User: The target is a DUF3775 domain-containing protein from Ectothiorhodospiraceae: MLQISPNLVCWFISHVREFHAQEDVMLPDEPDHQNETWIDEALEEHADNVVYLELKNTVEELEPELQANMVALMWLGRGDYSEDEWDLALEEAKSNWTPRTADYLLATPMGADYLAEGLAMLGHSCEDD

The starting binder is a nanobody: QVQLVESGGGPVEAGGSLRLSCAASGRTYSIYLMAWFRQAPGKEREFLSVLKVALDRTSIADSVKGRFTMSRDPAKITVYLQMNGLKPEDTAVYYCAALRRILLTLSRDEEDYYDWGQGTQVTVSS

Modelled complex:
């Protein structure tokens, strides 16, 4: 079962789209949760970006288990797992959690779309009507 | 865009309590801050409180600290202003406002807010 509030994930999605749409934001093409060199390059480029810093701080205030929920949602929406495999995706995300998880989520170019799709696969929508 | 509708105003006797509500609709997940302001007759609009939506963090003006509390419905973007110990000086039109751009600080400046409700009248009698 999804443990993180869908409302918080929807909020994150909306503002990640804001971050990615900024003219000076350049993201790597193939992000990797476990590739710290890739994460370091993304972090250095955005160290002074106000939207990036606020989103990162928000995610980092969550318990690691909730951060792993976001990663598993993204993997689900990316197509790495089917909705029947939610528990498997979540356990894998928990096992691979690092303190760089916020950076991974923010640096993933399609991350907002993947999160939205993952939520939809679990029966949640970010649409307001 | 975002639409805001305040409710819960009305007449109240001094020392009484009211709870104002502000319901947000439209693209509500784009909201970063929700705030309460008020404007008494003949005075400038005054900041009362602000809430950062993501983690329900609030800040409140010193002038109403201890009497007013801002909170949010955990299930949706509806914010509340609980007003206790009301005084005739609290008589004003109360406004809800939203900011959809991320800032590093909780803005108290009305000029940073672009989305406003119509306001709800609170009248505190002696």

Where do they meet?

Model: The nanobody covers a helical surface around the target's Trp11 and Glu54 and reaches its acidic tail. Numbering runs sequentially along each chain, without an antibody scheme. All structures and binding effects here come from computation, not measurement.

User: The binder's Tyr29 hydrogen-bonds to target Asn7 and rests against Asn7, Cys10 and Cys126, while its Tyr32 touches target Trp11 and Glu54. What about glutamine in place of Tyr29 and arginine in place of Tyr32?

Model: Predicted binding is reduced, and no reliable pose emerges. Losing two aromatic rings may cost packing, but their effects cannot be separated.

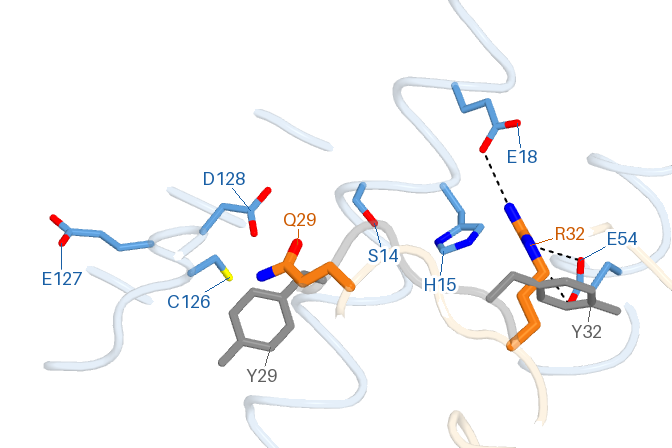
Gln29 and Arg32 near target His15, Glu54 and Cys126, with old side chains gray, new ones orange and target residues blue. Dashes in these pictures mark polar contacts in a single prediction; a bond that most other predictions lack is treated as absent in the text.

User: In CDR1, Thr28 hydrogen-bonds to target Asp128. What does lysine in its place do?

Model: It is predicted to strengthen binding greatly, giving the best design so far. Lys28 forms a salt bridge with target Asp129, which binder Ser25 now touches too. A long, positive side chain probably suits the acidic tail.

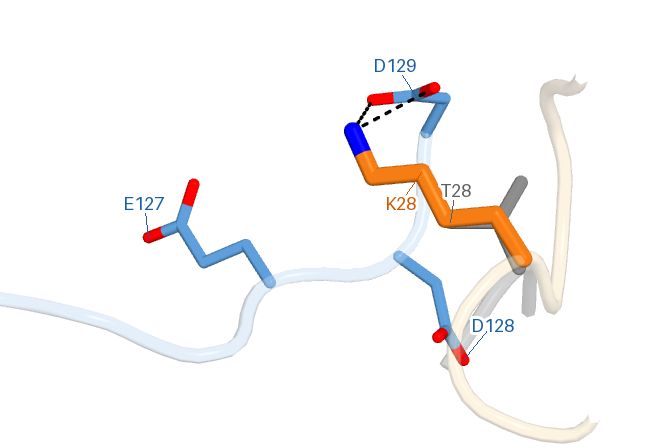
Lysine in place of Thr28, beside target Glu127, Asp128 and Asp129.

User: Keeping Lys28, what about aspartate in place of Tyr29, the ring against target Asn7, Cys10 and Cys126?

Model: This variant is predicted to bind far worse. Its placement is uncertain, but a short, negative side chain seems ill suited to covering cysteines near an acidic tail.

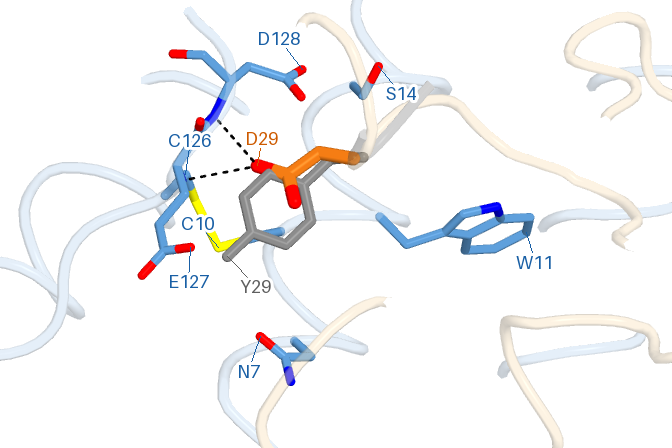
Aspartate in place of Tyr29, with target Asn7, Cys10 and Cys126.

User: In CDR2, Lys52 makes a salt bridge with target Glu54, and the binder's Ala54 touches target Trp11. What about histidine in place of Lys52 and aspartate in place of Ala54?

Model: Predicted binding is greatly reduced, with no dependable pose. Mostly neutral histidine may give up the charge pairing, and aspartate may sit poorly against tryptophan. Either could be responsible.

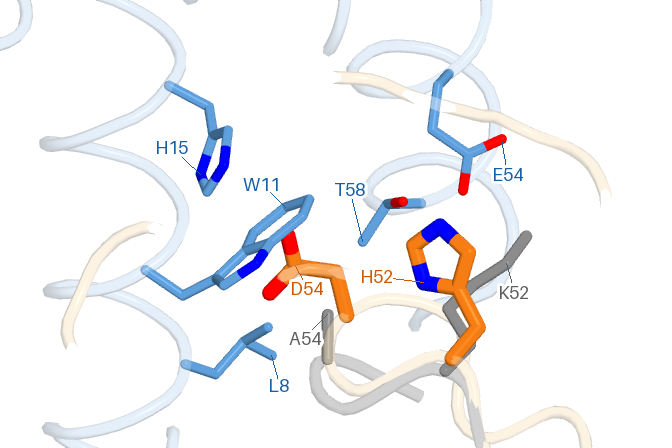
His52 and Asp54, laid onto the earlier design's pose, near target Trp11 and Glu54.

User: And serine in place of Tyr29, which lies against target Asn7 and the two cysteines?

Model: That is expected to be a much weaker binder. Ser29 hydrogen-bonds to target Asp128 instead, while binder Arg27 and Lys28 lose packing against the tail. The new bonds apparently cannot replace the ring's surface.

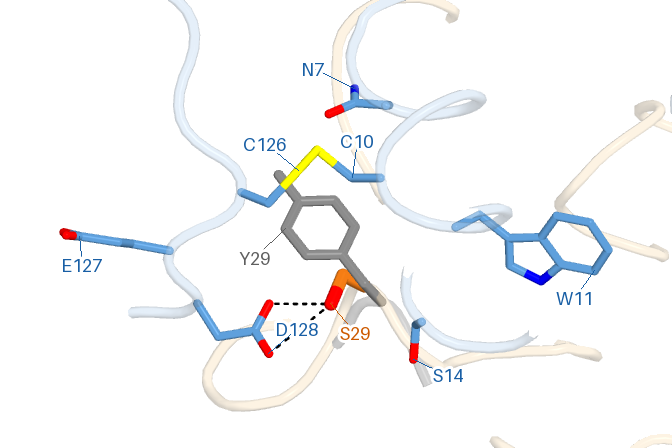
Serine in place of Tyr29, with target Asn7, Cys10, Cys126 and Asp128.

User: What about histidine in place of that same Tyr29, with isoleucine in place of Ala54, which touches target Trp11?

Model: The pair is computed to be unfavorable. His29 keeps both cysteine contacts but loses Asn7. Ile54 reaches target Leu8 as well as Trp11, while binder Leu55 leaves target Glu61. The smaller, more polar ring or the bulkier isoleucine could be the cause.

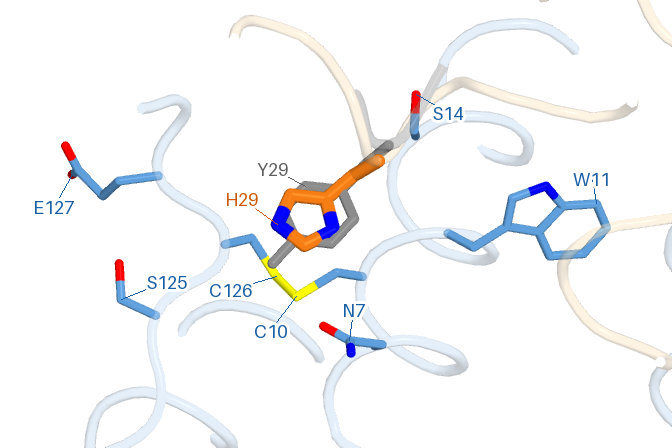
Histidine in place of Tyr29, with target Asn7, Cys10 and Cys126.

User: Tyr32 now touches and hydrogen-bonds to target Glu54, and Arg57 in CDR2 forms a salt bridge with target Glu61. What about histidine in place of Tyr32 and threonine in place of Arg57?

Model: Predicted binding is improved, and both changes join the best design so far. His32 still leans on Glu54, and Thr57 makes no lasting target contact. The hydrogen bond and salt bridge seem dispensable, but the contacts do not explain the gain.

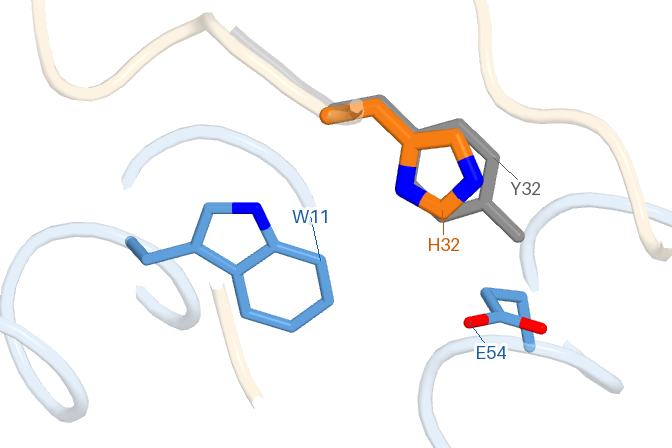
Histidine in place of Tyr32, beside target Trp11 and Glu54.

User: Arg27 in CDR1 lies against target Asp128. What does asparagine in its place do?

Model: Predicted binding is essentially unchanged, so Arg27 stays. Asn27 only grazes Asp128, suggesting that this contact contributes little in this design.

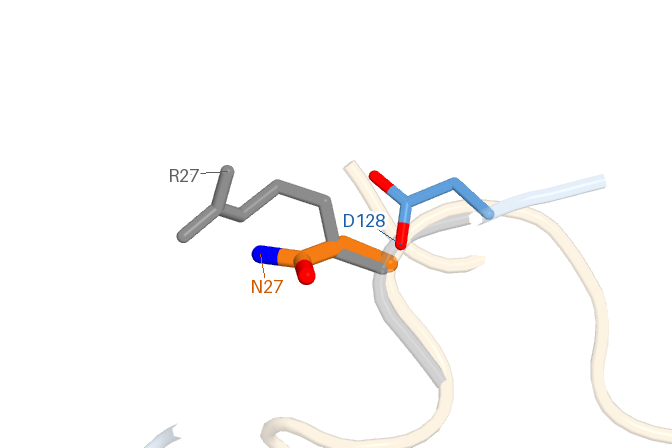
Asparagine in place of Arg27, beside target Asp128.

User: What about proline in place of Lys28, the salt-bridge partner of target Asp129?

Model: It is predicted to weaken binding sharply. Pro28 touches Asp128 instead. Binder Ser25 and the Gly26 backbone let go of Asp129, and binder Leu104 loses target Glu54. Proline removes the charge and restricts the backbone, probably loosening the hold on the tail.

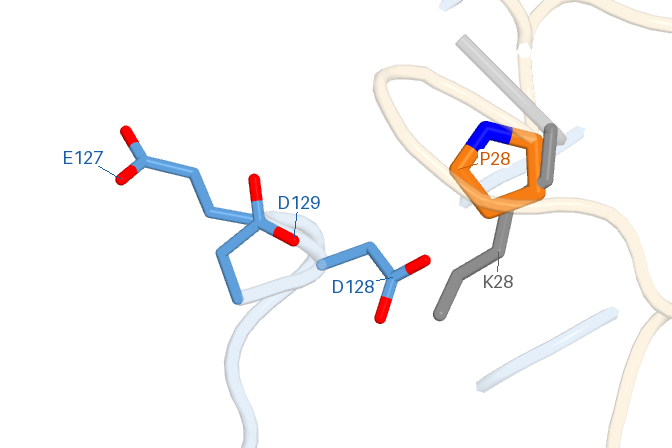
Proline in place of Lys28, beside target Asp128 and Asp129.

User: In CDR3, Ile102 nestles against target His15, Val50, Val51 and Glu54. How does leucine in its place fare?

Model: It is predicted to bind about equally well, and Ile102 is kept. Leu102 trades Val50 for target Trp11 and Leu55, while the binder loses packing and a backbone hydrogen bond at Asp129. This partly hydrophobic patch seems to accept either shape.

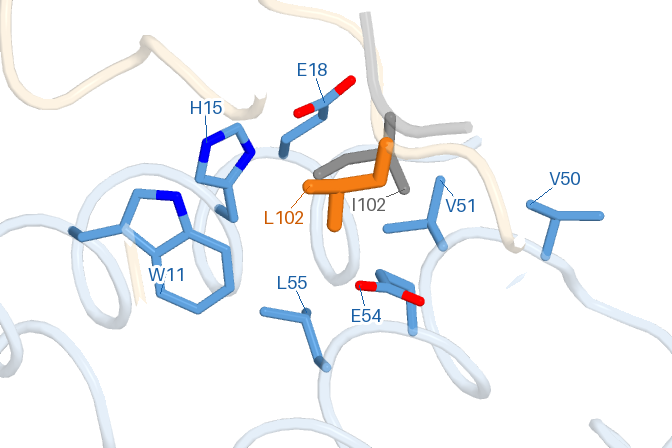
Leucine in place of Ile102, among target Trp11, His15, Val50, Val51 and Glu54.

User: Tyr29 still covers target Asn7 and the cysteines, while Leu103 in CDR3 just brushes target Val50 and Glu54. What about serine in place of each?

Model: The variant is predicted to bind worse. Ser29 again turns to Asp128, and Ser103 remains peripheral. Binder Ile102 gains contact with target Trp11, but Ile31 loses its backbone hydrogen bond there, and Lys28 loses packing on Asp129. The missing ring is the likelier cause, since Ser29 alone is also computed to be unfavorable.

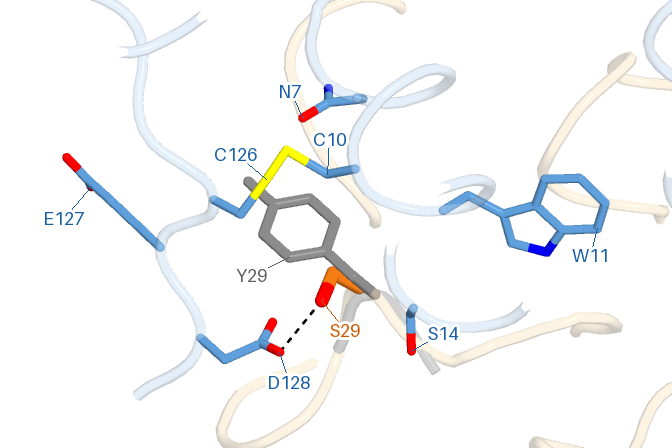
Serine in place of Tyr29, with target Asn7, Trp11, Cys126 and Asp128.

User: What about phenylalanine in place of Tyr29, which hydrogen-bonds to target Asn7, with threonine in place of Arg100, a CDR3 residue that hardly meets target His15?

Model: This is expected to be a stronger binder and becomes the best design so far. Phe29 keeps the packing against Asn7, Cys10 and Cys126 without the hydrogen bond, and Thr100 only skims His15. The ring seems to matter more than the hydroxyl, though either change could supply the gain.

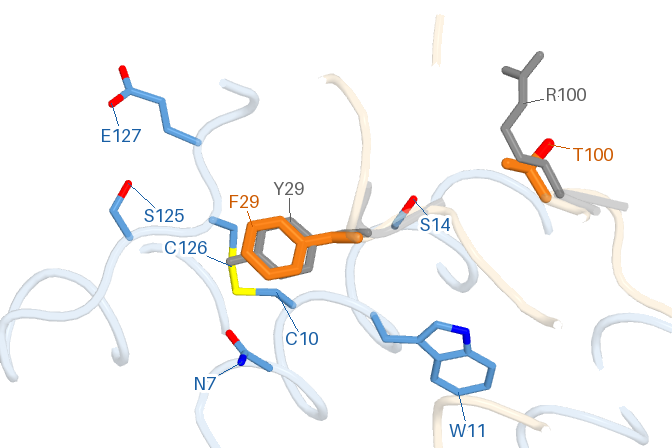
Phe29 and Thr100, with target Asn7, Cys10, Trp11 and Cys126.

User: Arg27 now forms a salt bridge with target Asp128, and Leu104 in CDR3 touches target Val50 and Glu54. What about isoleucine in place of both?

Model: Predicted binding is greatly reduced, and the pose is unresolved. A hydrophobic residue may be unwelcome beside the acidic tail, or branching near the backbone may fit poorly at 104. Given the earlier tolerance for Asn27, lost charge alone is a doubtful explanation.

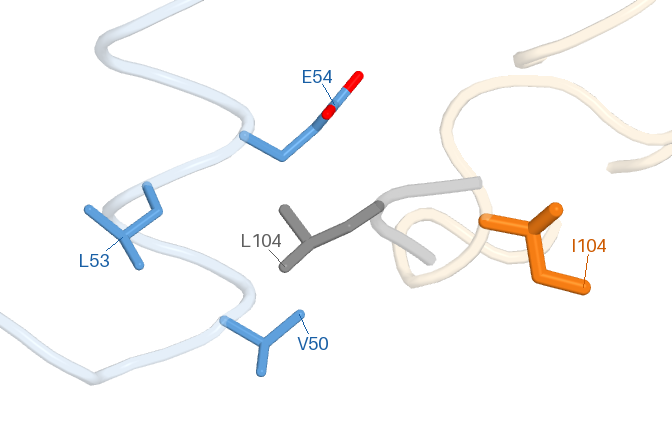
Isoleucine in place of Leu104, beside target Val50, Leu53 and Glu54.

User: And tryptophan in place of Lys28, which pairs with target Asp129?

Model: That is computed to be strongly unfavorable. Trp28 settles against target Asn7, Phe29 trades Asn7 for target Ser14, and binder Ser25 and Gly26 lose Asp129. The bulky, uncharged ring probably both releases the tail and displaces its neighbor.

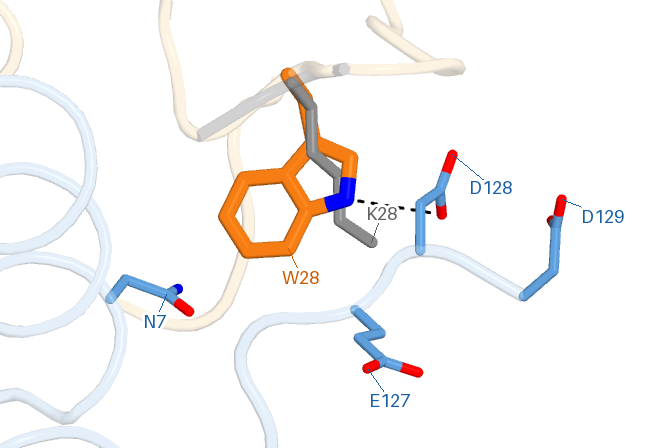
Tryptophan in place of Lys28, with target Asn7, Asp128 and Asp129.

User: Arg27 and Lys52 form salt bridges with target Asp128 and Glu54, respectively. What about lysine in place of Arg27 and histidine in place of Lys52?

Model: The variant is predicted to bind far worse, with no trustworthy pose. Lys27 preserves the charge, so His52 is the likelier cause, although it never appears alone.

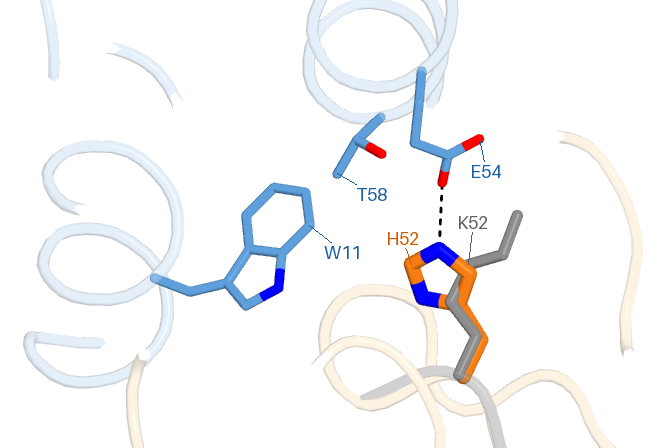
Histidine in place of Lys52, near target Trp11, Glu54 and Thr58.

User: Which design is best overall?

Model: The one carrying Lys28, Phe29, His32, Thr57 and Thr100. It has a confidently modelled interface and is predicted to bind far better than the start.

Its sequence is: QVQLVESGGGPVEAGGSLRLSCAASGRKFSIHLMAWFRQAPGKEREFLSVLKVALDTTSIADSVKGRFTMSRDPAKITVYLQMNGLKPEDTAVYYCAALTRILLTLSRDEEDYYDWGQGTQVTVSS

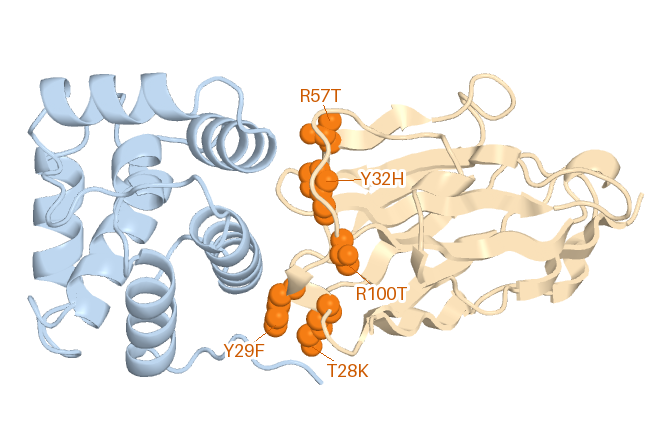
The final complex, with the target pale blue, the binder pale orange and side chains that differ from the start as orange spheres.

User: What does this target want from a binder?

Model: Most clearly, the predictions favor a long, positive side chain at binder position 28 to hold target Asp129, and a large aromatic ring at 29 against target Asn7, Cys10 and Cys126. They disfavor proline or tryptophan at 28 and small polar or acidic residues at 29.

On the helices, they favor isoleucine or leucine at 102, against target His15 and Val51. The modelled interface also rests on backbone hydrogen bonds from binder Ser30 and Ile31 to target His15 and Trp11. With less certainty, because the changes come in pairs, the predictions favor keeping Lys52 opposite target Glu54, a small residue at binder position 54 against Trp11, and leucine at 104 against target Val50. Positive charge is not needed everywhere: they tolerate asparagine at 27 and threonine at 57 and 100.